A nanobody against a Chloropicon LYR protein

The target is a Complex 1 LYR protein domain-containing protein from Chloropicon, possibly a single domain of it.

Target sequence: MASSTQVGHLFRQYMRAAQKFPDVNVREFLKRRGREEFRKHANETDGTKLKKIITEGEKSIAMIERTSLVYGIYAPKHPSVLMK

Starting nanobody: QVQLQESGGGLVQPGGSLRLSCAASGSTFTMLRSGWYRQVPGKERELVATILFFGYTTFADSARGRFTISRGNAKNTVYLQMNNLKPEDTAVYYCWSIFSGLGVEPTWGQGTQVTVSS

This is the structural model for those sequences.
């Protein structure tokens, strides 16, 4: 069953993922959002709601990690002439 | 095979607004990073705005405060809301996106013309 201990662990995982993002401004954005989201749920005790918080948090961490991979190395180039 | 289609361009008077749309089709891959470039003939292309999957946005100085960028609820659409348009905003606007699962090169749309004329 989901618990407040699991939510605390999830928050730490989220913050570690955010810290690894290659751009400082994005890191601070993610950290601010994370603090706000976890603070919103600090007093949540309903097991069904806690499970949803855990599931959504895990999805967020995964998407941060995927976006990190494409952000700092593969900035879009000019749409060079499409060979027109 | 993923394609991007822009829409919403057109002719507008100075001070007016337009909302550009960029829709992906042909795949369920997630847009990880997307944005808009614009090009005035004979000039270098300018990056106008970008958005990341989780909502972080950036803007060129020329667009800051007048334009906003957002993602649609379906995750496969990106919008550029352009307010207080000026003749200098006249250009072809190109959407681009990097999708999860399709490597690291962006997919580009074909462009939509925006003309701001007094």
């Amino acid at each position: 069953m989901a618990s407040s201990t699991q939510v605390g662990h999830l928050f730490r995982q989220y913050m570690r993922a955010a810290q690894k993002f290659p751009d400082v401004n994005v890191r601070e954005f993610l950290k601010r959002r994370g603090r706000e989201e976890f603070r919103k749920h600090a007093n949540e005790t309903d097991g069904t709601k806690l499970k949803k918080i855990i599931t959504e948090g895990e999805k967020s961490i995964a998407m941060i990690e995927r976006t990190s991979l494409v952000y700092g190395i593969y900035a879009p180039k000019h749409p060079s002439v499409l060979m027109k | 095979q993923v394609q991007l289609q822009e829409s919403g361009g057109g002719l507008v008077q100075p001070g007016g607004s337009l909302r550009l749309s960029c829709a992906a089709s042909g795949s369920t891959f997630t847009m990880l990073r997307s944005g808009w470039y614009r090009q005035v003939p004979g000039k270098e292309r300018e990056l106008v705005a970008t958005i990341l999957f989780f909502g972080y946005t950036t803007f060129a100085d020329s667009a800051r405060g007048r334009f906003t960028i957002s993602r649609g609820n379906a995750k496969n659409t990106v919008y550029l809301q352009m307010n207080n348009l000026k003749p200098e905003d006249t250009a072809v606007y190109y959407c681009w996106s990097i999708f999860s699962g399709l490597g690291v090169e962006p997919t580009w749309g074909q462009g939509t013309q925006v003309t701001v004329s007094s």

The site is largely helical, joining the target's Phe21, Val26, Phe29 and Leu30 to a stretch from Met63 to Pro76. Numbering is sequential along each chain and follows no antibody scheme. Replacements are always in the binder, and the residues they touch belong to the target. Every structure and outcome here is computed, and nothing has been measured. Each mutant is made from the baseline, the best design so far, and compared with it.

The first mutant changes leucine 52 to isoleucine. This CDR2 leucine lies against the target's Phe21, Val26, Thr67 and Tyr71. With isoleucine, the nanobody likely ranks below the baseline as a binder, and no reliable pose emerges. The two side chains are isomers, so branching nearer the backbone probably fits this spot less well.

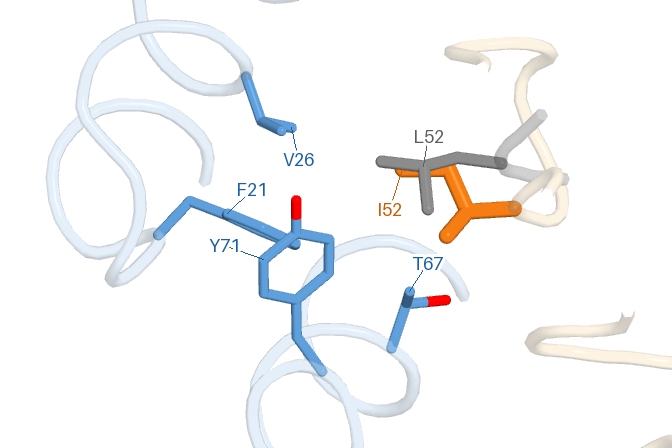
Leucine 52 to isoleucine, with the old side chain gray, the new one orange, and the target's Phe21, Val26, Thr67 and Tyr71 blue. Here and below, any dashes link polar atoms that lie close in one sampled model; the text counts only contacts that most of the models share.

The second changes phenylalanine 53 to valine, phenylalanine 54 to tyrosine and proline 106 to leucine. Phe53 touches Met63, and Pro106 has no lasting partner. Phe54 nestles among the target's Phe21, Val26, Phe29, Leu30, Ile64 and Thr67, its backbone hydrogen-bonded to the target's Arg33. Predicted engagement fades sharply, leaving the pose uncertain. A hydroxyl may be costly in that oily pocket, though any of the replacements could contribute.

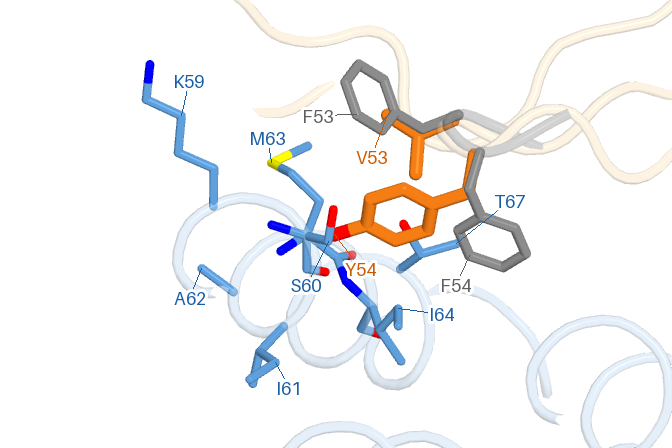
Phenylalanine 53 to valine and phenylalanine 54 to tyrosine, laid onto the baseline pose near the target's Met63, Ile64 and Thr67.

Next comes arginine 33 to methionine, in CDR1, where the arginine rests on Tyr71 and Pro76. This replacement is predicted to boost binding, and the mutant becomes the baseline. The pose shifts, with methionine against Val70 and Tyr71. The arginine had no salt bridge here, and a flexible, uncharged chain plausibly suits this nonpolar surface better.

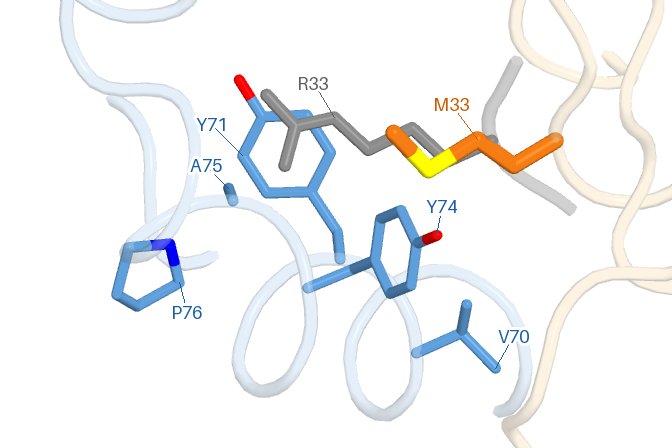
Arginine 33 to methionine beside the target's Val70, Tyr71 and Pro76.

The fourth mutant changes phenylalanine 54 to tryptophan, leucine 102 to phenylalanine and valine 104 to leucine. Phe54 occupies its pocket, Val104 touches Ile73, and Leu102 has no regular contact. The binder is likely much looser than the baseline and finds no dependable pose. All three side chains grow, so crowding is a possible cause.

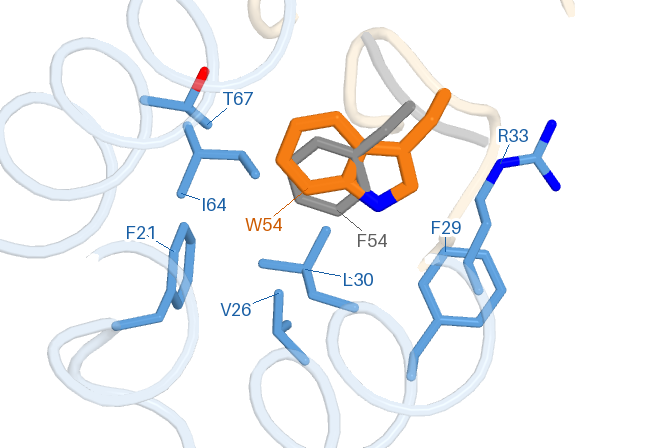
Phenylalanine 54 to tryptophan among the target's Phe21, Val26, Phe29, Leu30 and Ile64.

The fifth changes threonine 28 to isoleucine, serine 100 to aspartate and valine 104 to proline. Thr28 has no stable partner, Ser100 grazes Met63, and Val104 meets Ile73. The modelled interaction benefits, and all three are carried forward. Asp100 forms a salt bridge with Arg66, Pro104 lies on Tyr74, and Ile28 stays free, while Phe54 loses touch with Thr67. The charge pair is an appealing explanation, although proline may also help by stiffening CDR3.

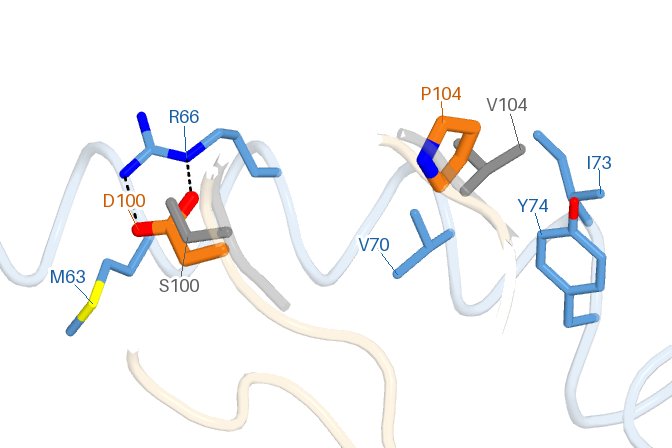
Serine 100 to aspartate and valine 104 to proline near the target's Arg66, Ile73 and Tyr74.

The sixth puts tryptophan in place of threonine 30, phenylalanine 54 and glutamate 105, which respectively touch Met63, fill the pocket and brush Tyr74. It likely ranks far below the baseline. Trp30 keeps Met63 and Trp105 lies on Tyr74. Trp54 stays in the pocket but lacks the Val26 contact and the backbone hydrogen bond, and the binder's Leu52 leaves Phe21. The added bulk seems to disturb the CDR2 fit.

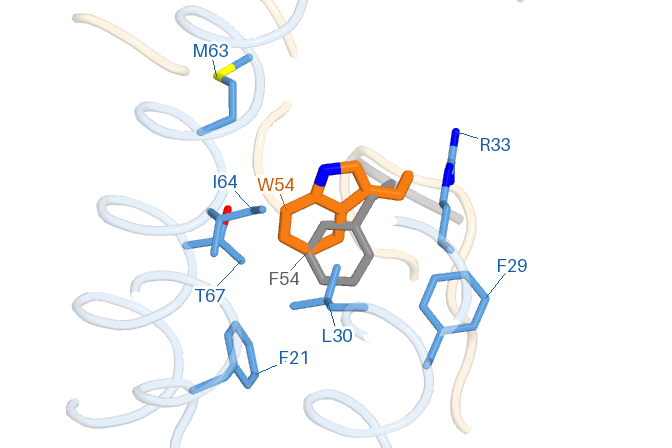
Phenylalanine 54 to tryptophan beside the target's Phe21, Phe29, Leu30 and Arg33.

The seventh changes leucine 52 to tryptophan, phenylalanine 54 to methionine and tyrosine 56 to leucine. Leu52 touches Phe21 and Tyr71, Phe54 holds the pocket, and Tyr56 covers the target's Asn25, Val26 and Phe29. Engagement likely fades greatly, and the pose is unresolved. All three remain hydrophobic, which suggests that this surface also demands particular shapes.

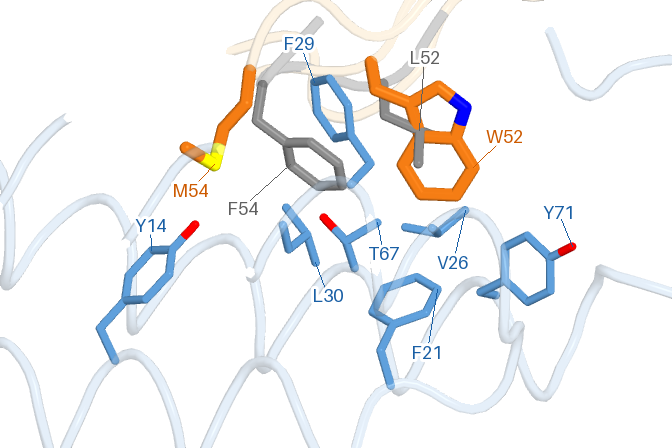
Leucine 52 to tryptophan and phenylalanine 54 to methionine near the target's Phe21, Val26, Phe29 and Tyr71.

Leucine 32 to aspartate alters a residue lying against Met63 and Arg66. In this binder, the replacement greatly reduces predicted binding. Asp32 forms a salt bridge with Arg66, but the pose shifts, separating the binder's Thr30 from Met63 and its Leu52 from Phe21, while its Phe53 moves into the pocket region. The new charge pair apparently cannot repay the disrupted packing.

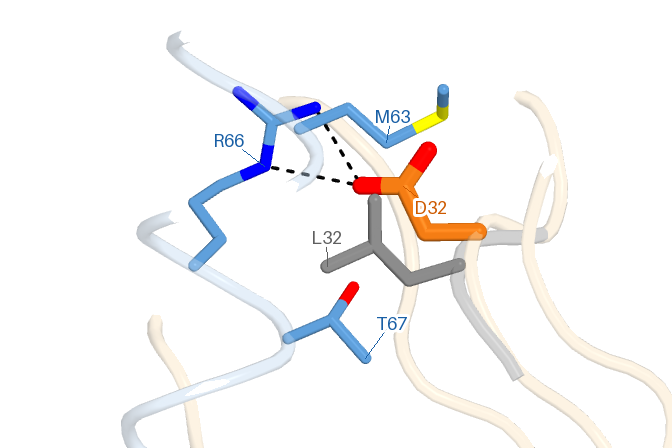
Leucine 32 to aspartate beside the target's Met63, Arg66 and Thr67.

The ninth mutant changes phenylalanine 53 to asparagine, phenylalanine 54 to tyrosine and tyrosine 56 to leucine. Phe53 now touches Met63, Ile64 and Thr67, while the other two cover the pocket and its rim. The binder is likely far looser, with no trustworthy pose. Altering three neighboring rings may remove too much fitted surface, but their shares cannot be separated.

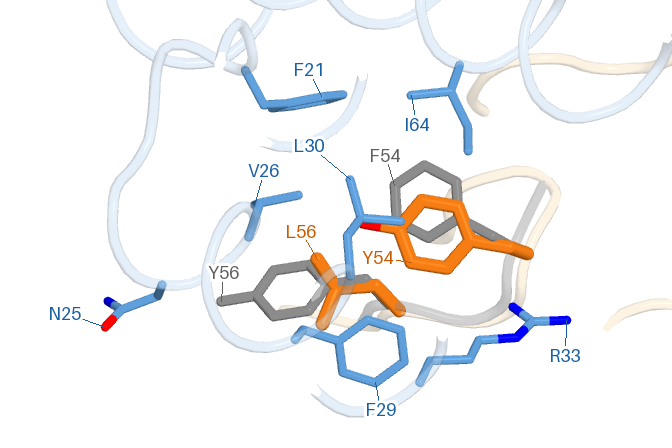
Phenylalanine 54 to tyrosine and tyrosine 56 to leucine, laid onto the baseline pose by the target's Asn25, Val26 and Phe29.

The tenth changes methionine 33 to arginine, leucine 102 to glutamate and proline 104 to isoleucine. Met33 touches Tyr71 and Ala75, Pro104 touches Tyr74, and Leu102 is free. The predicted interaction suffers badly. The arginine keeps both partners and hydrogen-bonds to the Tyr71 backbone, Ile104 meets Val70 and Ile73, and Glu102 finds no partner. Returning a charge to position 33 probably contributes, given the earlier gain from removing it.

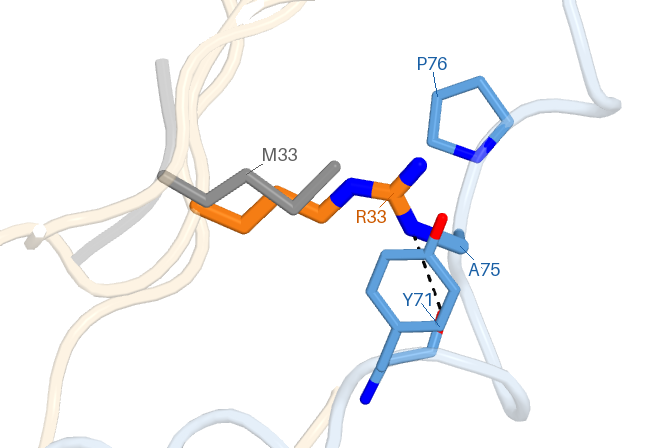
Methionine 33 to arginine beside the target's Tyr71, Ala75 and Pro76.

The eleventh changes phenylalanine 54 to leucine, tyrosine 56 to leucine and proline 106 to alanine. The rings occupy the pocket and rim, and Pro106 rests on Tyr74. This mutant likely ranks well beneath the baseline, and its placement is uncertain. Leucines may be too small to replace the flat aromatic faces, and the proline may be missed too.

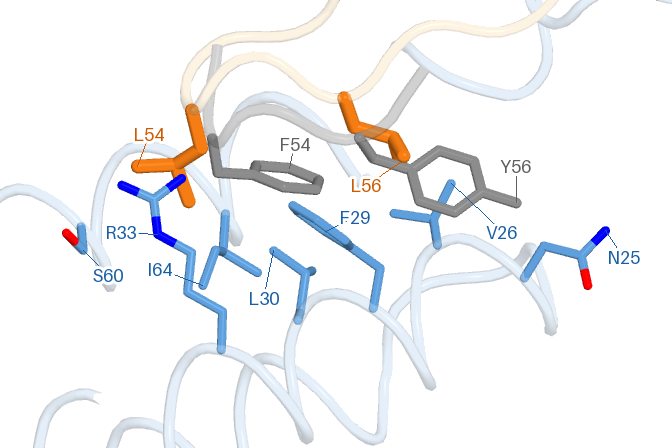
Phenylalanine 54 and tyrosine 56 to leucine near the target's Asn25, Val26, Phe29 and Leu30.

The twelfth changes threonine 30 to asparagine, phenylalanine 53 to leucine and isoleucine 98 to proline. Thr30 touches Met63, Phe53 spans Met63, Ile64 and Thr67, and Ile98 meets Val70 and Tyr74. Engagement likely weakens. Leu53 and Pro98 keep those partners, and Leu53 adds Leu30, but Asn30 loses Met63. In the shifted pose, the binder's Leu52 trades Phe21 and Tyr71 for Leu82, perhaps a poor exchange.

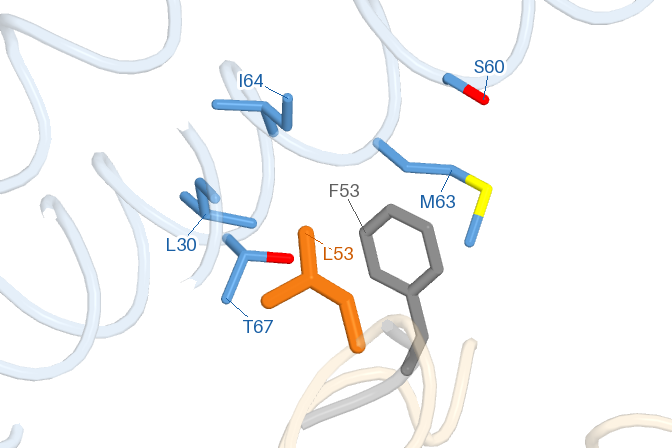
Phenylalanine 53 to leucine among the target's Leu30, Met63, Ile64 and Thr67.

Phenylalanine 29 to serine concerns a CDR1 residue with no persistent target contact. It leaves predicted binding about the same, and the baseline stands. The serine is likewise unengaged, which probably explains the tolerance, although the binder's Leu52 loses Phe21 and its Phe54 loses Ile64.

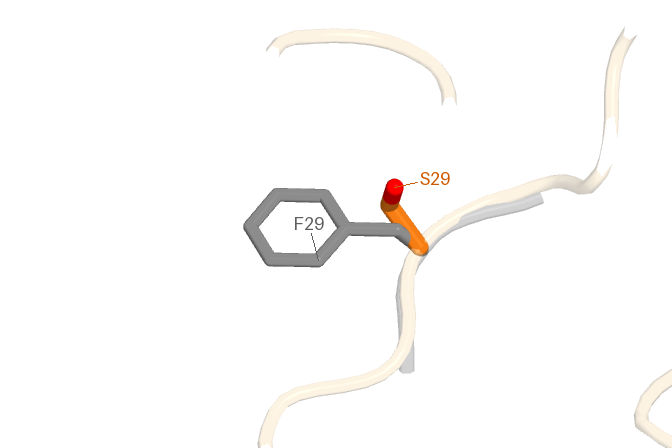
Phenylalanine 29 to serine, with no target residue near enough to draw.

The fourteenth mutant puts serine in place of phenylalanine 29, phenylalanine 53 and leucine 102. Only Phe53 has steady partners, Met63, Ile64 and Thr67. The binder is likely tighter and becomes the baseline with all three serines. Ser53 keeps Met63 and hydrogen-bonds to Thr67, while the other two remain free. The pose shifts, bringing the binder's Leu32 onto Val70 and its framework Tyr37 into a hydrogen bond with His78. A small polar residue at 53 may allow this reseating. The replacement at 29 was neutral alone, but those at 53 and 102 are never tested singly.

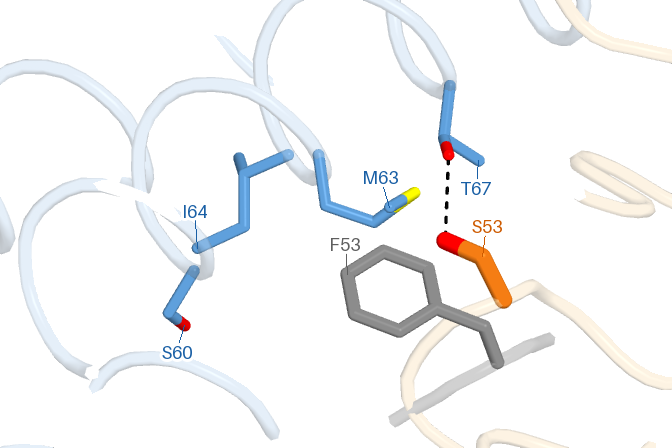
Phenylalanine 53 to serine beside the target's Met63, Ile64 and Thr67.

Methionine 33 to glutamate changes a residue now set against Val70, Tyr71 and Tyr74. The modelled interaction suffers severely. Glutamate instead touches Met63 and pairs with Arg66, and the shifted binder's Tyr37 and Leu47 lose His78. The nonpolar patch appears to disfavor a charge of either sign.

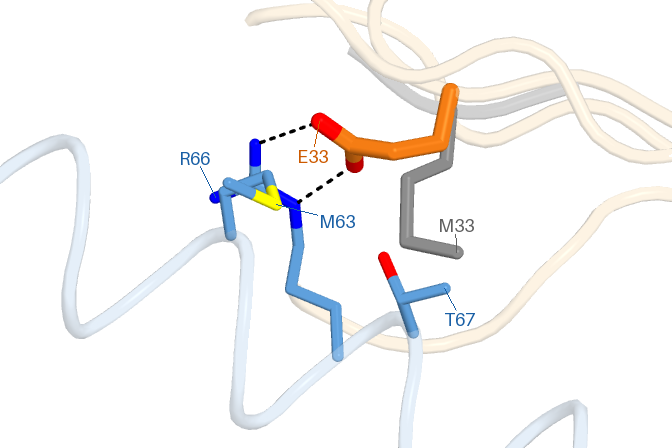
Methionine 33 to glutamate near the target's Met63, Arg66 and Thr67, with the old binder laid onto the new pose.

The sixteenth mutant changes phenylalanine 54 to leucine, tyrosine 56 to tryptophan and aspartate 100 to leucine, at the pocket, its rim and the Arg66 salt bridge. It likely ranks far below the baseline, and no convincing pose results. Leucine cannot pair with arginine, and that loss may compound a poorer CDR2 fit.

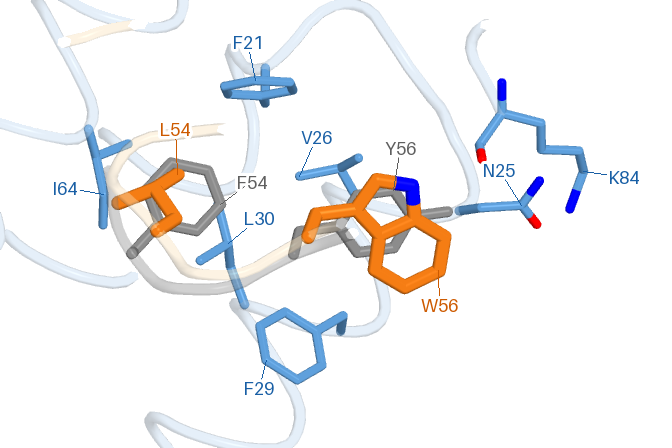
Phenylalanine 54 to leucine and tyrosine 56 to tryptophan near the target's Phe21, Asn25, Val26 and Phe29.

The seventeenth changes methionine 33 to arginine, tyrosine 56 to phenylalanine and aspartate 100 to serine. These residues hold the patch around Tyr71, the pocket rim and Arg66, respectively. Predicted engagement falls steeply. Phe56 keeps the rim contacts, but Ser100 only skims Arg66. The arginine touches Tyr71 and hydrogen-bonds to the Tyr74 backbone, while the pose shifts and the binder's Leu47 leaves His78 and Val81. The restored charge and the lost salt bridge are both plausible causes.

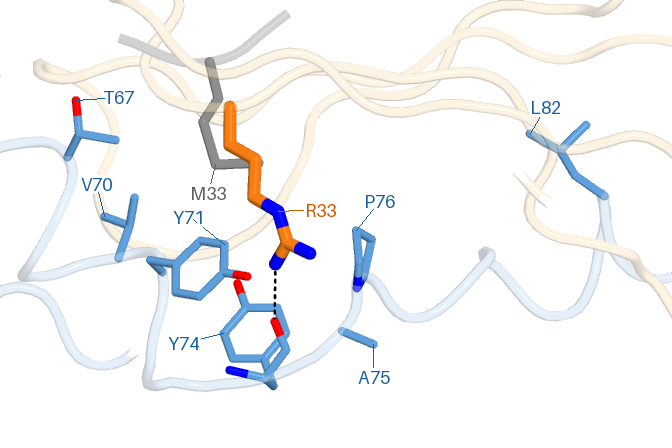
Methionine 33 to arginine among the target's Val70, Tyr71, Tyr74 and Pro76.

The eighteenth changes glycine 55 to leucine, threonine 58 to isoleucine and aspartate 100 to glutamate. Gly55 brushes the target's Phe29, Thr58 grazes Val81 and Leu82, and Asp100 pairs with Arg66. Together the replacements are expected to reduce binding greatly. Glu100 keeps the salt bridge, Leu55 has no steady partner, Ile58 still grazes Val81, and the binder's Asp61 loses its salt bridge to Lys84. These contacts hardly explain so large a drop; losing glycine may strain the CDR2 turn.

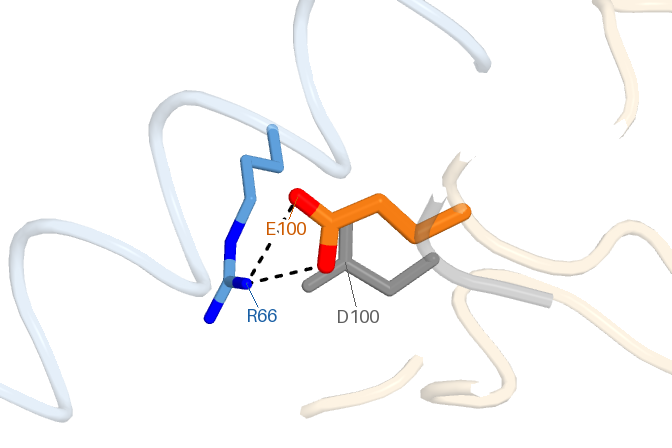
Aspartate 100 to glutamate beside the target's Arg66.

The nineteenth changes threonine 50 to leucine, serine 53 to glycine and phenylalanine 54 to tyrosine. Thr50 touches Leu82, Ser53 bonds to Thr67, and Phe54 fills the pocket. The binder is likely much looser, with no well-defined pose. Glycine cannot supply the serine's hydroxyl, and tyrosine again may suit the pocket poorly.

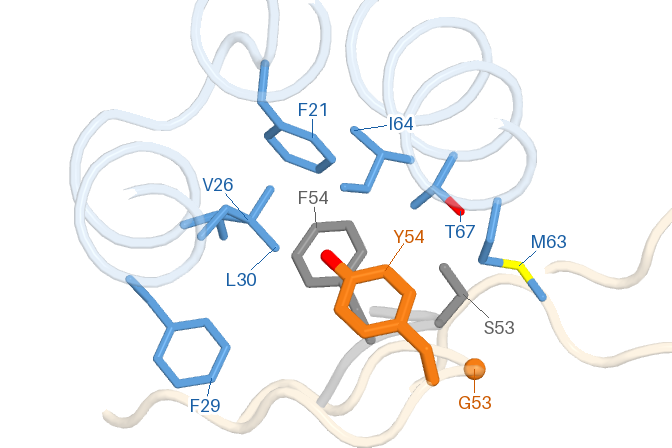
Serine 53 to glycine and phenylalanine 54 to tyrosine near the target's Phe21, Phe29, Met63 and Thr67.

The best design overall is the fourteenth mutant, carrying Ile28, Ser29, Met33, Ser53, Asp100, Ser102 and Pro104. It is predicted to bind far better than the starting nanobody, and its interface is modelled with confidence.

Final sequence: QVQLQESGGGLVQPGGSLRLSCAASGSISTMLMSGWYRQVPGKERELVATILSFGYTTFADSARGRFTISRGNAKNTVYLQMNNLKPEDTAVYYCWSIFDGSGPEPTWGQGTQVTVSS

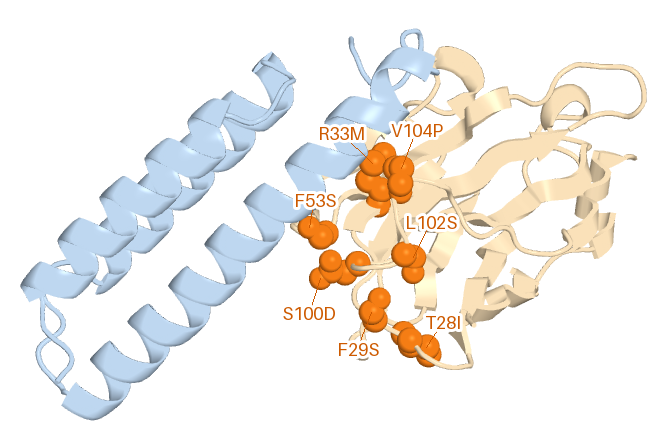
The final complex, with the target pale blue, the binder pale orange, and side chains that differ from the start as orange spheres.

The predictions favor a closely fitted, hydrophobic CDR2: Phe54 in the pocket around the target's Phe21, Val26, Phe29 and Leu30, Leu52 beside it, and Tyr56 on the rim. Every mutant lacking Phe54 fares much worse, although each also carries other replacements. Position 53 accommodates a small serine that bonds to Thr67. The binder's Leu32, Met33 and Ile98 supply uncharged surface to the patch formed by the target's Val70, Tyr71 and Tyr74, with Trp96, Pro104 and Pro106 alongside, and its framework Tyr37 and Leu47 meet the tail around His78.

Around this core, the favored design pairs its Asp100, Glu105 and Asp61 with the target's Arg66, Lys77 and Lys84, respectively. The predictions discourage charge at binder positions 32 and 33, isoleucine at 52, and wholesale reshaping of CDR2. A salt bridge appears worth having only when the hydrophobic packing survives it.